Mutating a nanobody against the plant ribosomal protein uS15c

The starting design was a 120-residue nanobody, modelled with all three of its CDR loops against a largely helical face of small ribosomal subunit protein uS15c, from flowering plants (Mesangiospermae). Every structure and verdict here reflects how a prediction saw the interface, and none comes from an experiment.

The target: MKKNSVISQEEKKGSAAFQVFGFTNKIRRLSAHLELHKKDYSSQRGLRKILGKRQRLLAYFSKKNRVRYKELINQLNIREIKR

The starting nanobody: QVQLQESGGGLVQPGGSLRLSCAASGSIGNILTMGWYRQAPGKQREQVATINVYGDTKYADSVKGRFTISRDNAKNTVYLQMNSLKPEDTAVYYCNAAYISEDDDIAYSWGQGTQVTVSS

Residues are numbered sequentially along each chain, with no antibody numbering scheme. In CDR1, Leu32 lay against the target's Phe21 and Gln75, and Thr33 hydrogen-bonded to Gln75. CDR2 set Tyr54 among the target's Thr24, Asn25, Arg28 and Leu76, with Asp56 and Lys58 making polar contacts nearby. From CDR3, Ile100 covered the target's Ala17, Phe18 and Phe21, while Asp105 paired with its Arg68. All the mutations that follow were made in the nanobody.

Trial 1 combined T33R, S101W and D105V. Thr33 had bonded to both the side chain and backbone of the target's Gln75, Ser101 had grazed Phe18, and Asp105 had formed the salt bridge to Arg68. The combination was predicted to be severely damaging, and the starting design stayed. No reliable binding pose emerged. A long arginine may not fit where threonine sat so close to the target, but the three mutations cannot be separated.

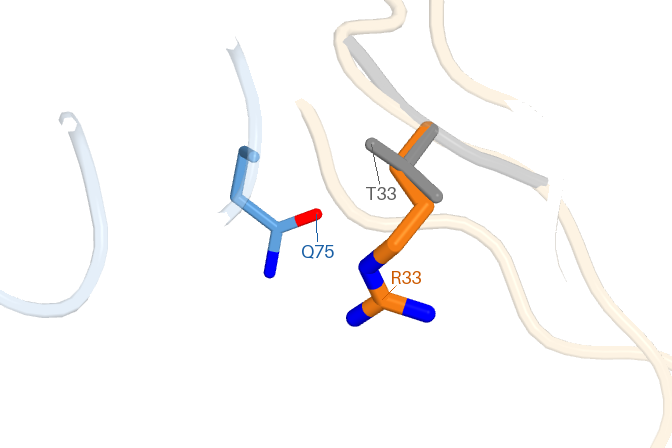
T33R beside the target's Gln75, with the variant laid onto the earlier pose, the old side chain in gray, the new one in orange and target residues in blue. In every panel, a dashed line is a polar contact in that particular model; the text goes by what most predictions agree on, which may be fewer bonds.

Trial 2 paired T33S with I100F, changing that same threonine and the isoleucine over the target's Ala17, Phe18 and Phe21. This variant outperformed the start in silico and became the best design so far. Ser33 kept a hydrogen bond to Gln75, though not the one to its backbone, and Phe100 rested on Ala17 and Phe18, with Phe21 also within reach in later comparisons. The nanobody's Asn30, Val53 and Ala98 each lost a contact. An aromatic ring plausibly suits this greasy patch, although the gain belongs to the pair.

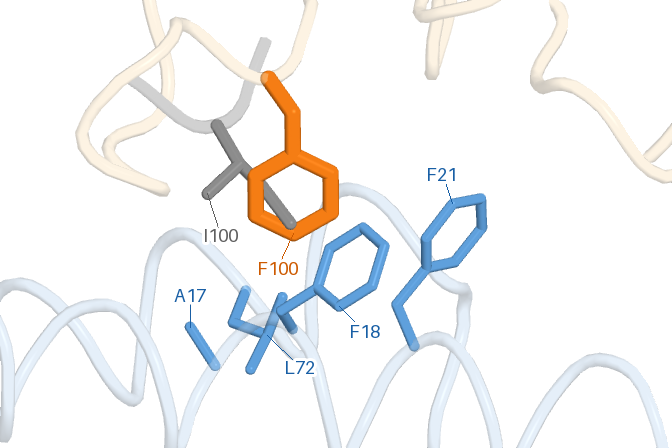
I100F with the target's Ala17, Phe18, Phe21 and Leu72.

Trial 3 made F100N, replacing the ring that lay on the target's Ala17 and Phe18. The mutation was expected to reduce affinity sharply and was dropped. The complex could no longer be modelled with confidence. Asparagine is small and polar, and this patch probably offers its amide little to make up for the water it would shed.

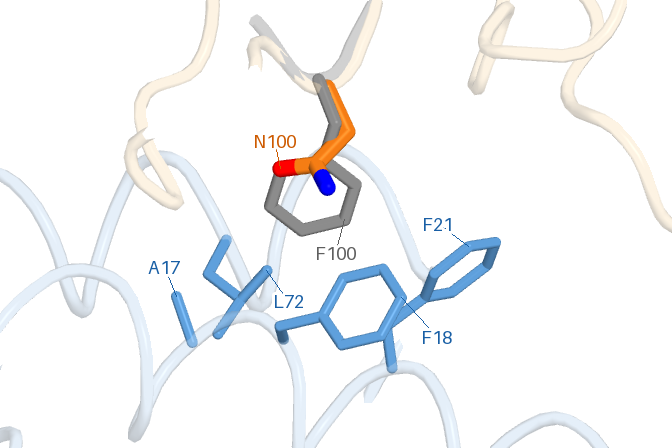
F100N laid onto the earlier pose, with the target's Ala17, Phe18, Phe21 and Leu72.

In trial 4, V53F changed a CDR2 valine that by now had no consistent contact with the target. It was predicted to be tolerated, with no real gain, so Val53 stayed. The new ring reached the target's Phe21, and the nanobody's Asp104 picked up a backbone hydrogen bond to Ser15. Phe21 already had Leu32 against it, which may be why further cover added so little.

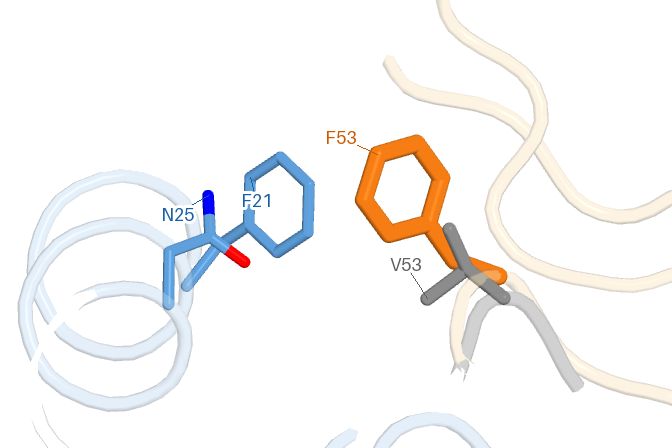
V53F with the target's Phe21 and Asn25.

Trial 5, F100V, returned to the phenylalanine on the target's Ala17 and Phe18. The variant underperformed badly in silico and was set aside, having produced no trustworthy pose. Valine is hydrophobic and only one carbon smaller than the original isoleucine. The position therefore seems to need reach as well as nonpolar character.

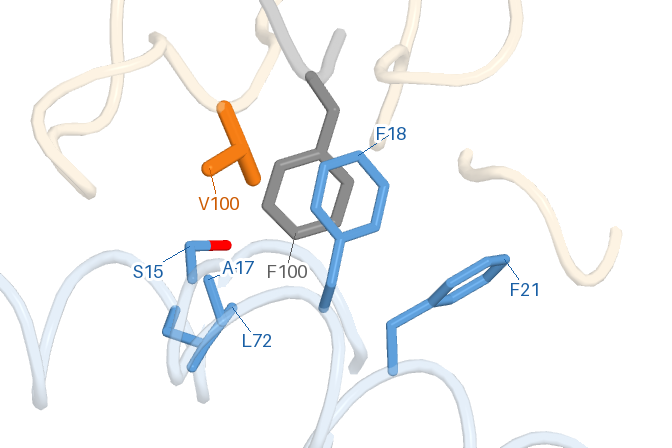
F100V with the target's Ser15, Ala17, Phe18, Phe21 and Leu72.

Trial 6 was Y54F, which removed the hydroxyl from a CDR2 tyrosine that touched the target's Thr24, Asn25, Arg28 and Leu76 and hydrogen-bonded to Asn25. The prediction was for reduced affinity, and the tyrosine stayed. Phe54 kept all four neighbors and added Phe21, but the hydrogen bond was gone. Elsewhere, Ala98 met the target's Gln75 and Phe100 met Leu72, while Leu32 left Phe21. The extra packing apparently could not replace the hydroxyl at this partly polar site.

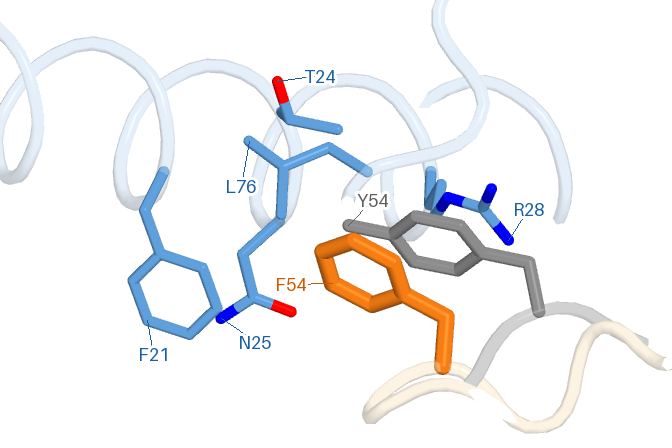
Y54F with the target's Phe21, Thr24, Asn25, Arg28 and Leu76.

Trial 7 brought together Y54Q, K58H and Y108Q. Besides the tyrosine at the target's Asn25, these replaced Lys58, which bonded to the side chain and backbone of Asn74, and Tyr108, which only brushed Glu71 and Gln75. A steep loss of affinity was predicted, and none was kept. With no dependable pose to inspect, one can only suspect the loss of the ring at 54, the lysine's long reach, or both.

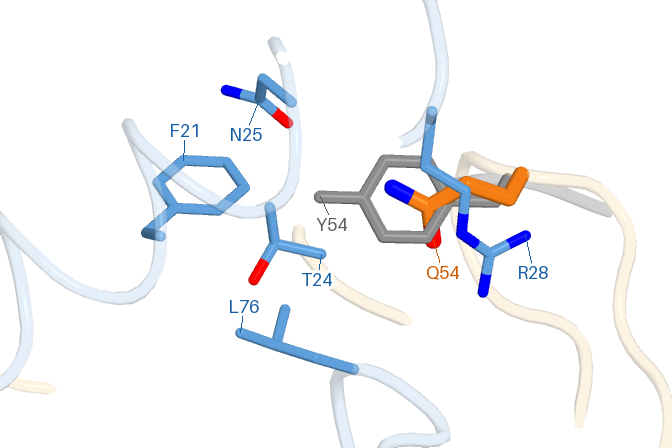
Y54Q laid onto the earlier pose, with the target's Phe21, Thr24, Asn25, Arg28 and Leu76.

Trial 8 made D104G in CDR3, where the aspartate had only glancing contact with the target's Ser15, Ala17 and Phe18. This was predicted to be advantageous, and the variant, now carrying Ser33, Phe100 and Gly104, became the best design so far. The glycine merely skimmed Gly14 and Ala17, so the contacts do not explain the gain. Perhaps it let the loop turn more easily, or removed an unpartnered charge from an acidic stretch.

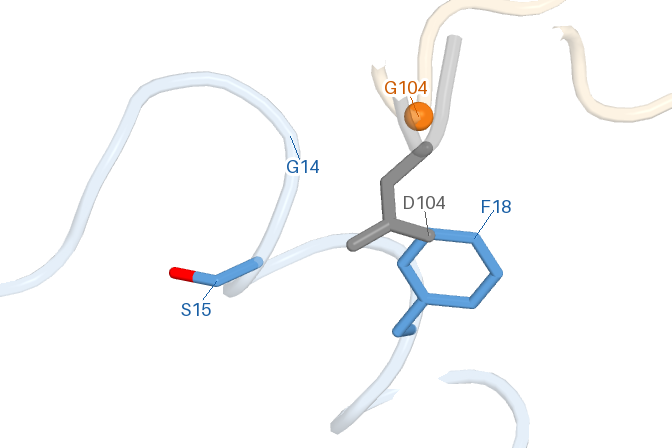
D104G with the target's Gly14, Ser15 and Phe18.

Trial 9 changed two aspartates, with D56G and D105T. Asp56 had formed a salt bridge with the target's Arg28 and a hydrogen bond to Asn77, and Asp105 had paired with Arg68. Together the mutations were predicted to be highly damaging, and both were discarded. The nanobody shifted on the target, leaving Gly56 hardly in touch with Asn77 and Thr105 leaning on Arg68. Losing both charge pairs at once may have loosened its hold.

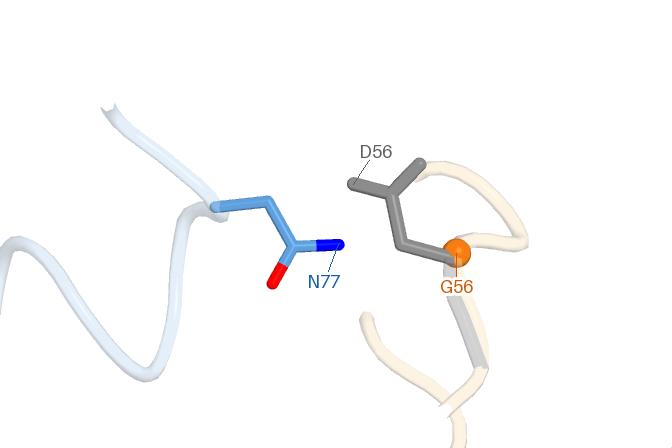
D56G near the target's Asn77, with the old binder laid onto the new pose.

In trial 10, G104P replaced the glycine that skimmed the target's Gly14 and Ala17. It underperformed the best design so far in silico, so Gly104 remained. The proline made only faint contact with Arg68, and the neighboring Asp105 lost its salt bridge to that arginine. Proline restricts the backbone, and it probably bent the loop into a less suitable shape.

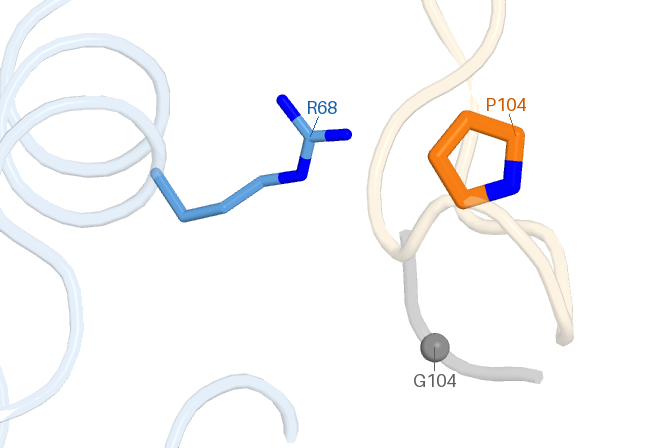
G104P near the target's Arg68, with the old binder laid onto the new pose.

Trial 11, D105G, removed the side chain that lay against the target's Arg68 and paired with its charge. Predicted affinity was essentially unchanged, and the mutation was not adopted. Gly105 scarcely reached the arginine. The salt bridge thus appeared dispensable, as exposed charge pairs often are when water competes for both partners. That casts some suspicion on D56G in trial 9, though a threonine at 105 could have done harm of its own.

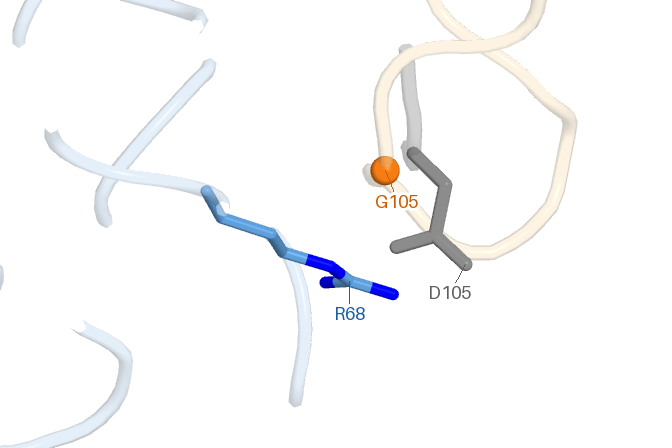
D105G with the target's Arg68.

Trial 12 lengthened the same partner of Arg68 by one carbon, with D105E. This was predicted to be tolerated but no improvement, and Asp105 stayed. The glutamate still formed the salt bridge, presumably because two flexible side chains could absorb the extra length.

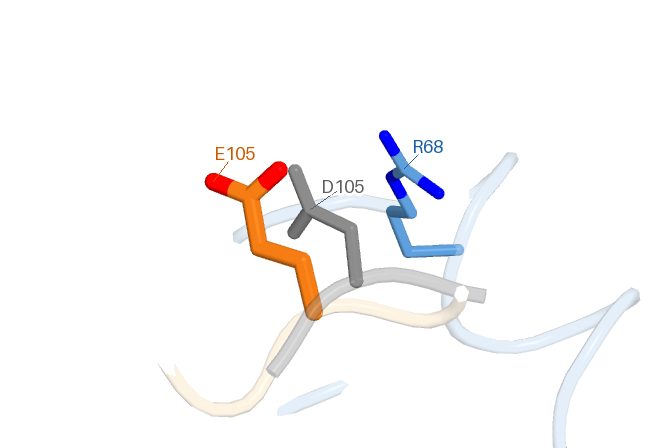
D105E with the target's Arg68.

Trial 13 combined G104A and D105L, altering the glycine near the target's Gly14 and Ala17 and the aspartate at Arg68. The pair was expected to reduce affinity and was not kept. The pose moved, with Ala104 settling against Gly14 and Leu105 only just reaching Arg68. Since the salt bridge had seemed expendable, likelier causes are a less flexible loop or a leucine stranded in polar surroundings.

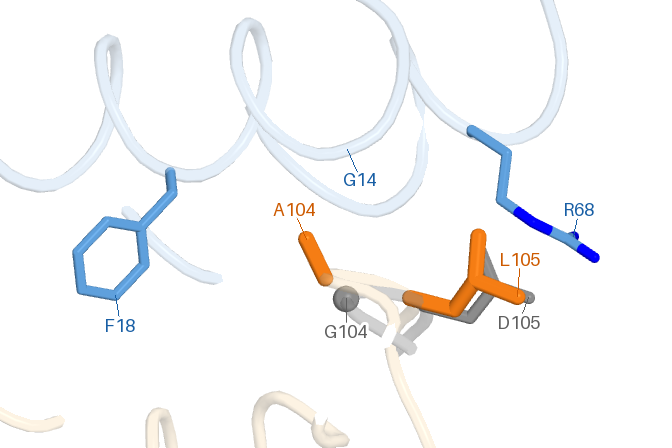
G104A and D105L with the target's Gly14, Phe18 and Arg68.

Trial 14 made Y54Q alone, replacing the ring that sat among the target's Thr24, Asn25, Arg28 and Leu76. In silico it underperformed by a wide margin and was dropped. No convincing pose was found. Glutamine can form hydrogen bonds, but it lacks the broad, flat surface that this site seems to need. This mutation could by itself have accounted for trial 7, which leaves the effects of K58H and Y108Q unknown.

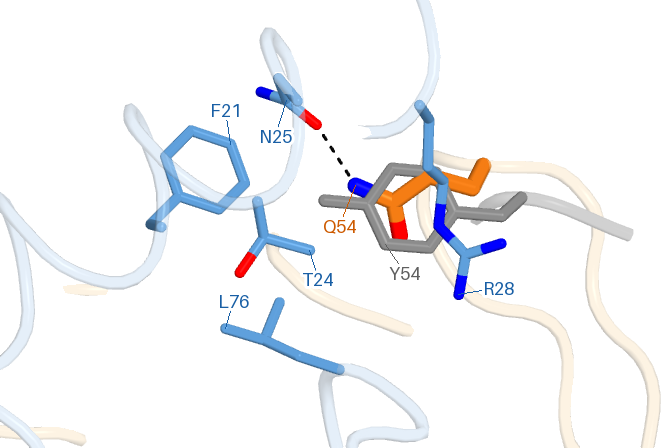
Y54Q with the target's Phe21, Thr24, Asn25, Arg28 and Leu76.

Trial 15, Y54W, put a larger ring in place of that tyrosine and its bond to the target's Asn25. The change was predicted to be damaging, and Tyr54 was retained. Tryptophan kept the same neighbors, added Phe21 and even hydrogen-bonded to Asn25, while Gly104 gained a backbone bond to Ser15. However, the nanobody's Leu32 lost Gln75 and its Ile106 lost Glu71. The added bulk may have eased the nanobody away from the helix that carries those two target residues.

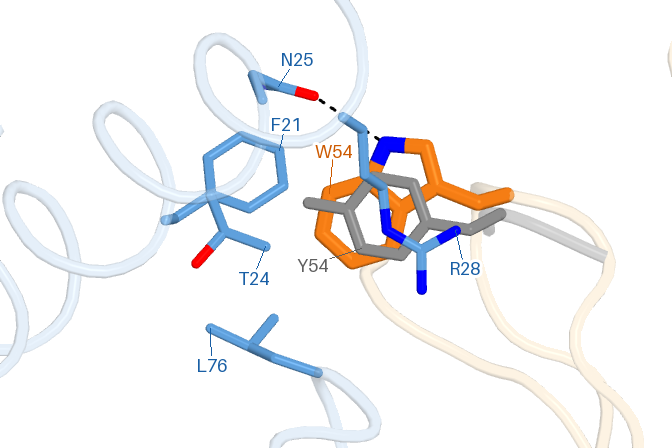
Y54W with the target's Phe21, Thr24, Asn25, Arg28 and Leu76.

Trial 16 combined Y54G, D56Y and Y108K. These replaced the tyrosine at the target's Asn25, the aspartate at Arg28 and Asn77, and the tyrosine that brushed Glu71 and Gln75. The set was expected to reduce affinity greatly and was discarded. The nanobody took up a different pose, in which the backbone of Gly54 bonded to the target's Ser31, Tyr56 lay on the target's Ala32, and Lys108 found no lasting partner. Stripping CDR2 of both its ring and its acid probably left too little to hold it in place.

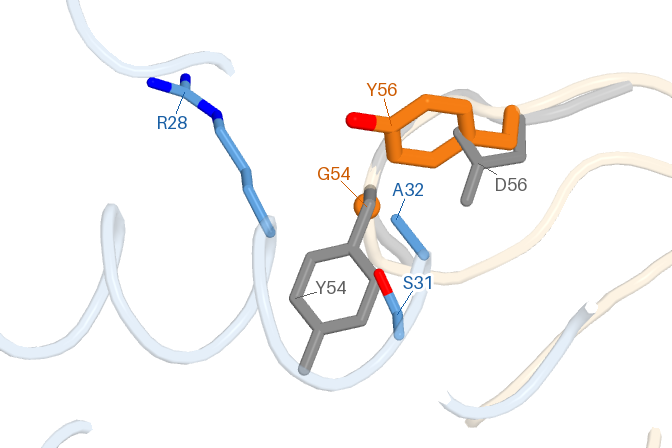
Y54G and D56Y with the target's Arg28, Ser31 and Ala32, the old binder laid onto the new pose.

Trial 17 made three CDR3 mutations, F100L, D103S and D105E. Phe100 had covered the target's Ala17, Phe18 and Phe21, Asp103 had grazed Lys13, and Asp105 had paired with Arg68. The combination was expected to enhance affinity, and it became the best design so far. Leu100 covered the same three residues, Ser103 lightly touched Arg68, and Glu105 lay against that arginine without a salt bridge. Leucine may fit the patch more comfortably, or the loop may benefit from one acid fewer. D105E had been neutral alone, and neither of the others was tried separately.

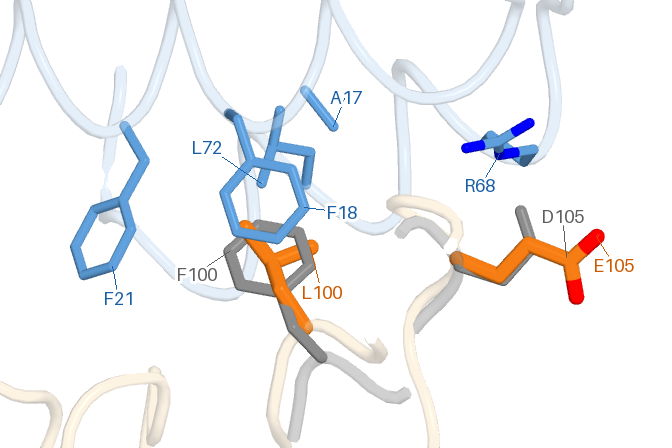
F100L and D105E with the target's Ala17, Phe18, Phe21, Arg68 and Leu72.

Trial 18 reversed a charge with D56R, at the aspartate that paired with the target's Arg28 and rested on Asn77. The variant underperformed in silico, so Asp56 stayed. The arginine still touched Asn77, but the salt bridge was gone, and Tyr54 lost a hydrogen bond to the backbone of Asn25. Facing Arg28 with another positive charge probably unsettled this part of CDR2.

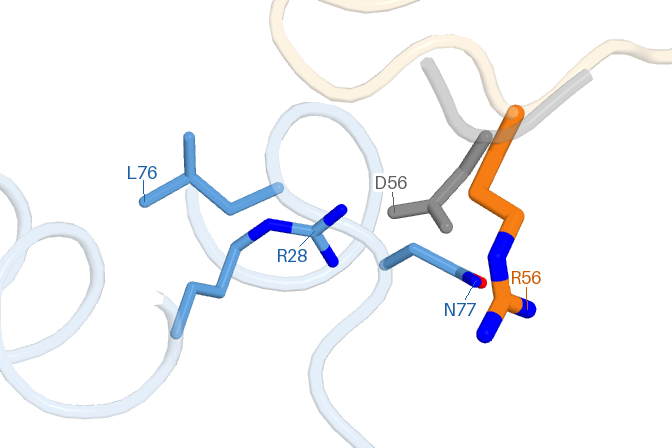
D56R with the target's Arg28, Leu76 and Asn77.

The best design overall was the one from trial 17, which differed from the start by T33S, I100L, D103S, D104G and D105E. It far outperformed the starting nanobody in silico, and its interface was predicted with confidence.

The final nanobody: QVQLQESGGGLVQPGGSLRLSCAASGSIGNILSMGWYRQAPGKQREQVATINVYGDTKYADSVKGRFTISRDNAKNTVYLQMNSLKPEDTAVYYCNAAYLSESGEIAYSWGQGTQVTVSS

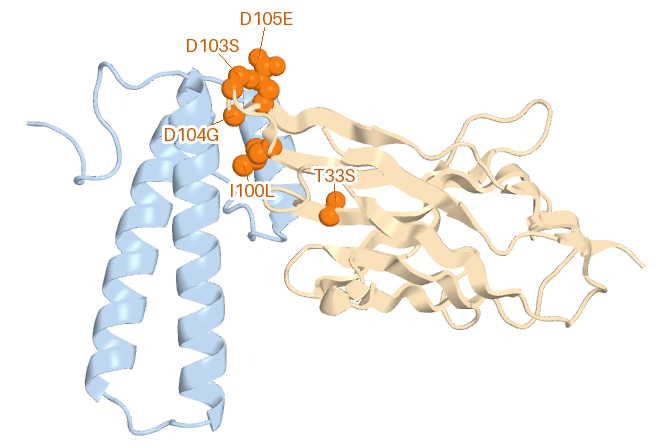
The whole final complex, with the target in pale blue, the nanobody in pale orange and the side chains that differ from the start as orange spheres.

For this target, the predictions favored an interface built on two nanobody positions. Position 100 needed a sizeable hydrophobic side chain over the target's Ala17, Phe18 and Phe21: leucine, phenylalanine and isoleucine all served, while valine and asparagine did not. Position 54 did best as tyrosine, offering a ring of moderate size and a hydrogen bond to the target's Asn25. Beside it, an aspartate at 56 was favored opposite Arg28. The nanobody's Leu32, Ser33, Asn52 and Ala98 surrounded the target's Gln75, Lys58 bonded to Asn74, and Ile106 lay on Glu71 and Leu72, though none of these was tested singly. In CDR3, glycine was preferred at 104, while the salt bridge from 105 to Arg68 was optional. The predictions argued against a short or polar residue at 100, losing or enlarging the ring at 54, a positive charge at 56 and a proline at 104.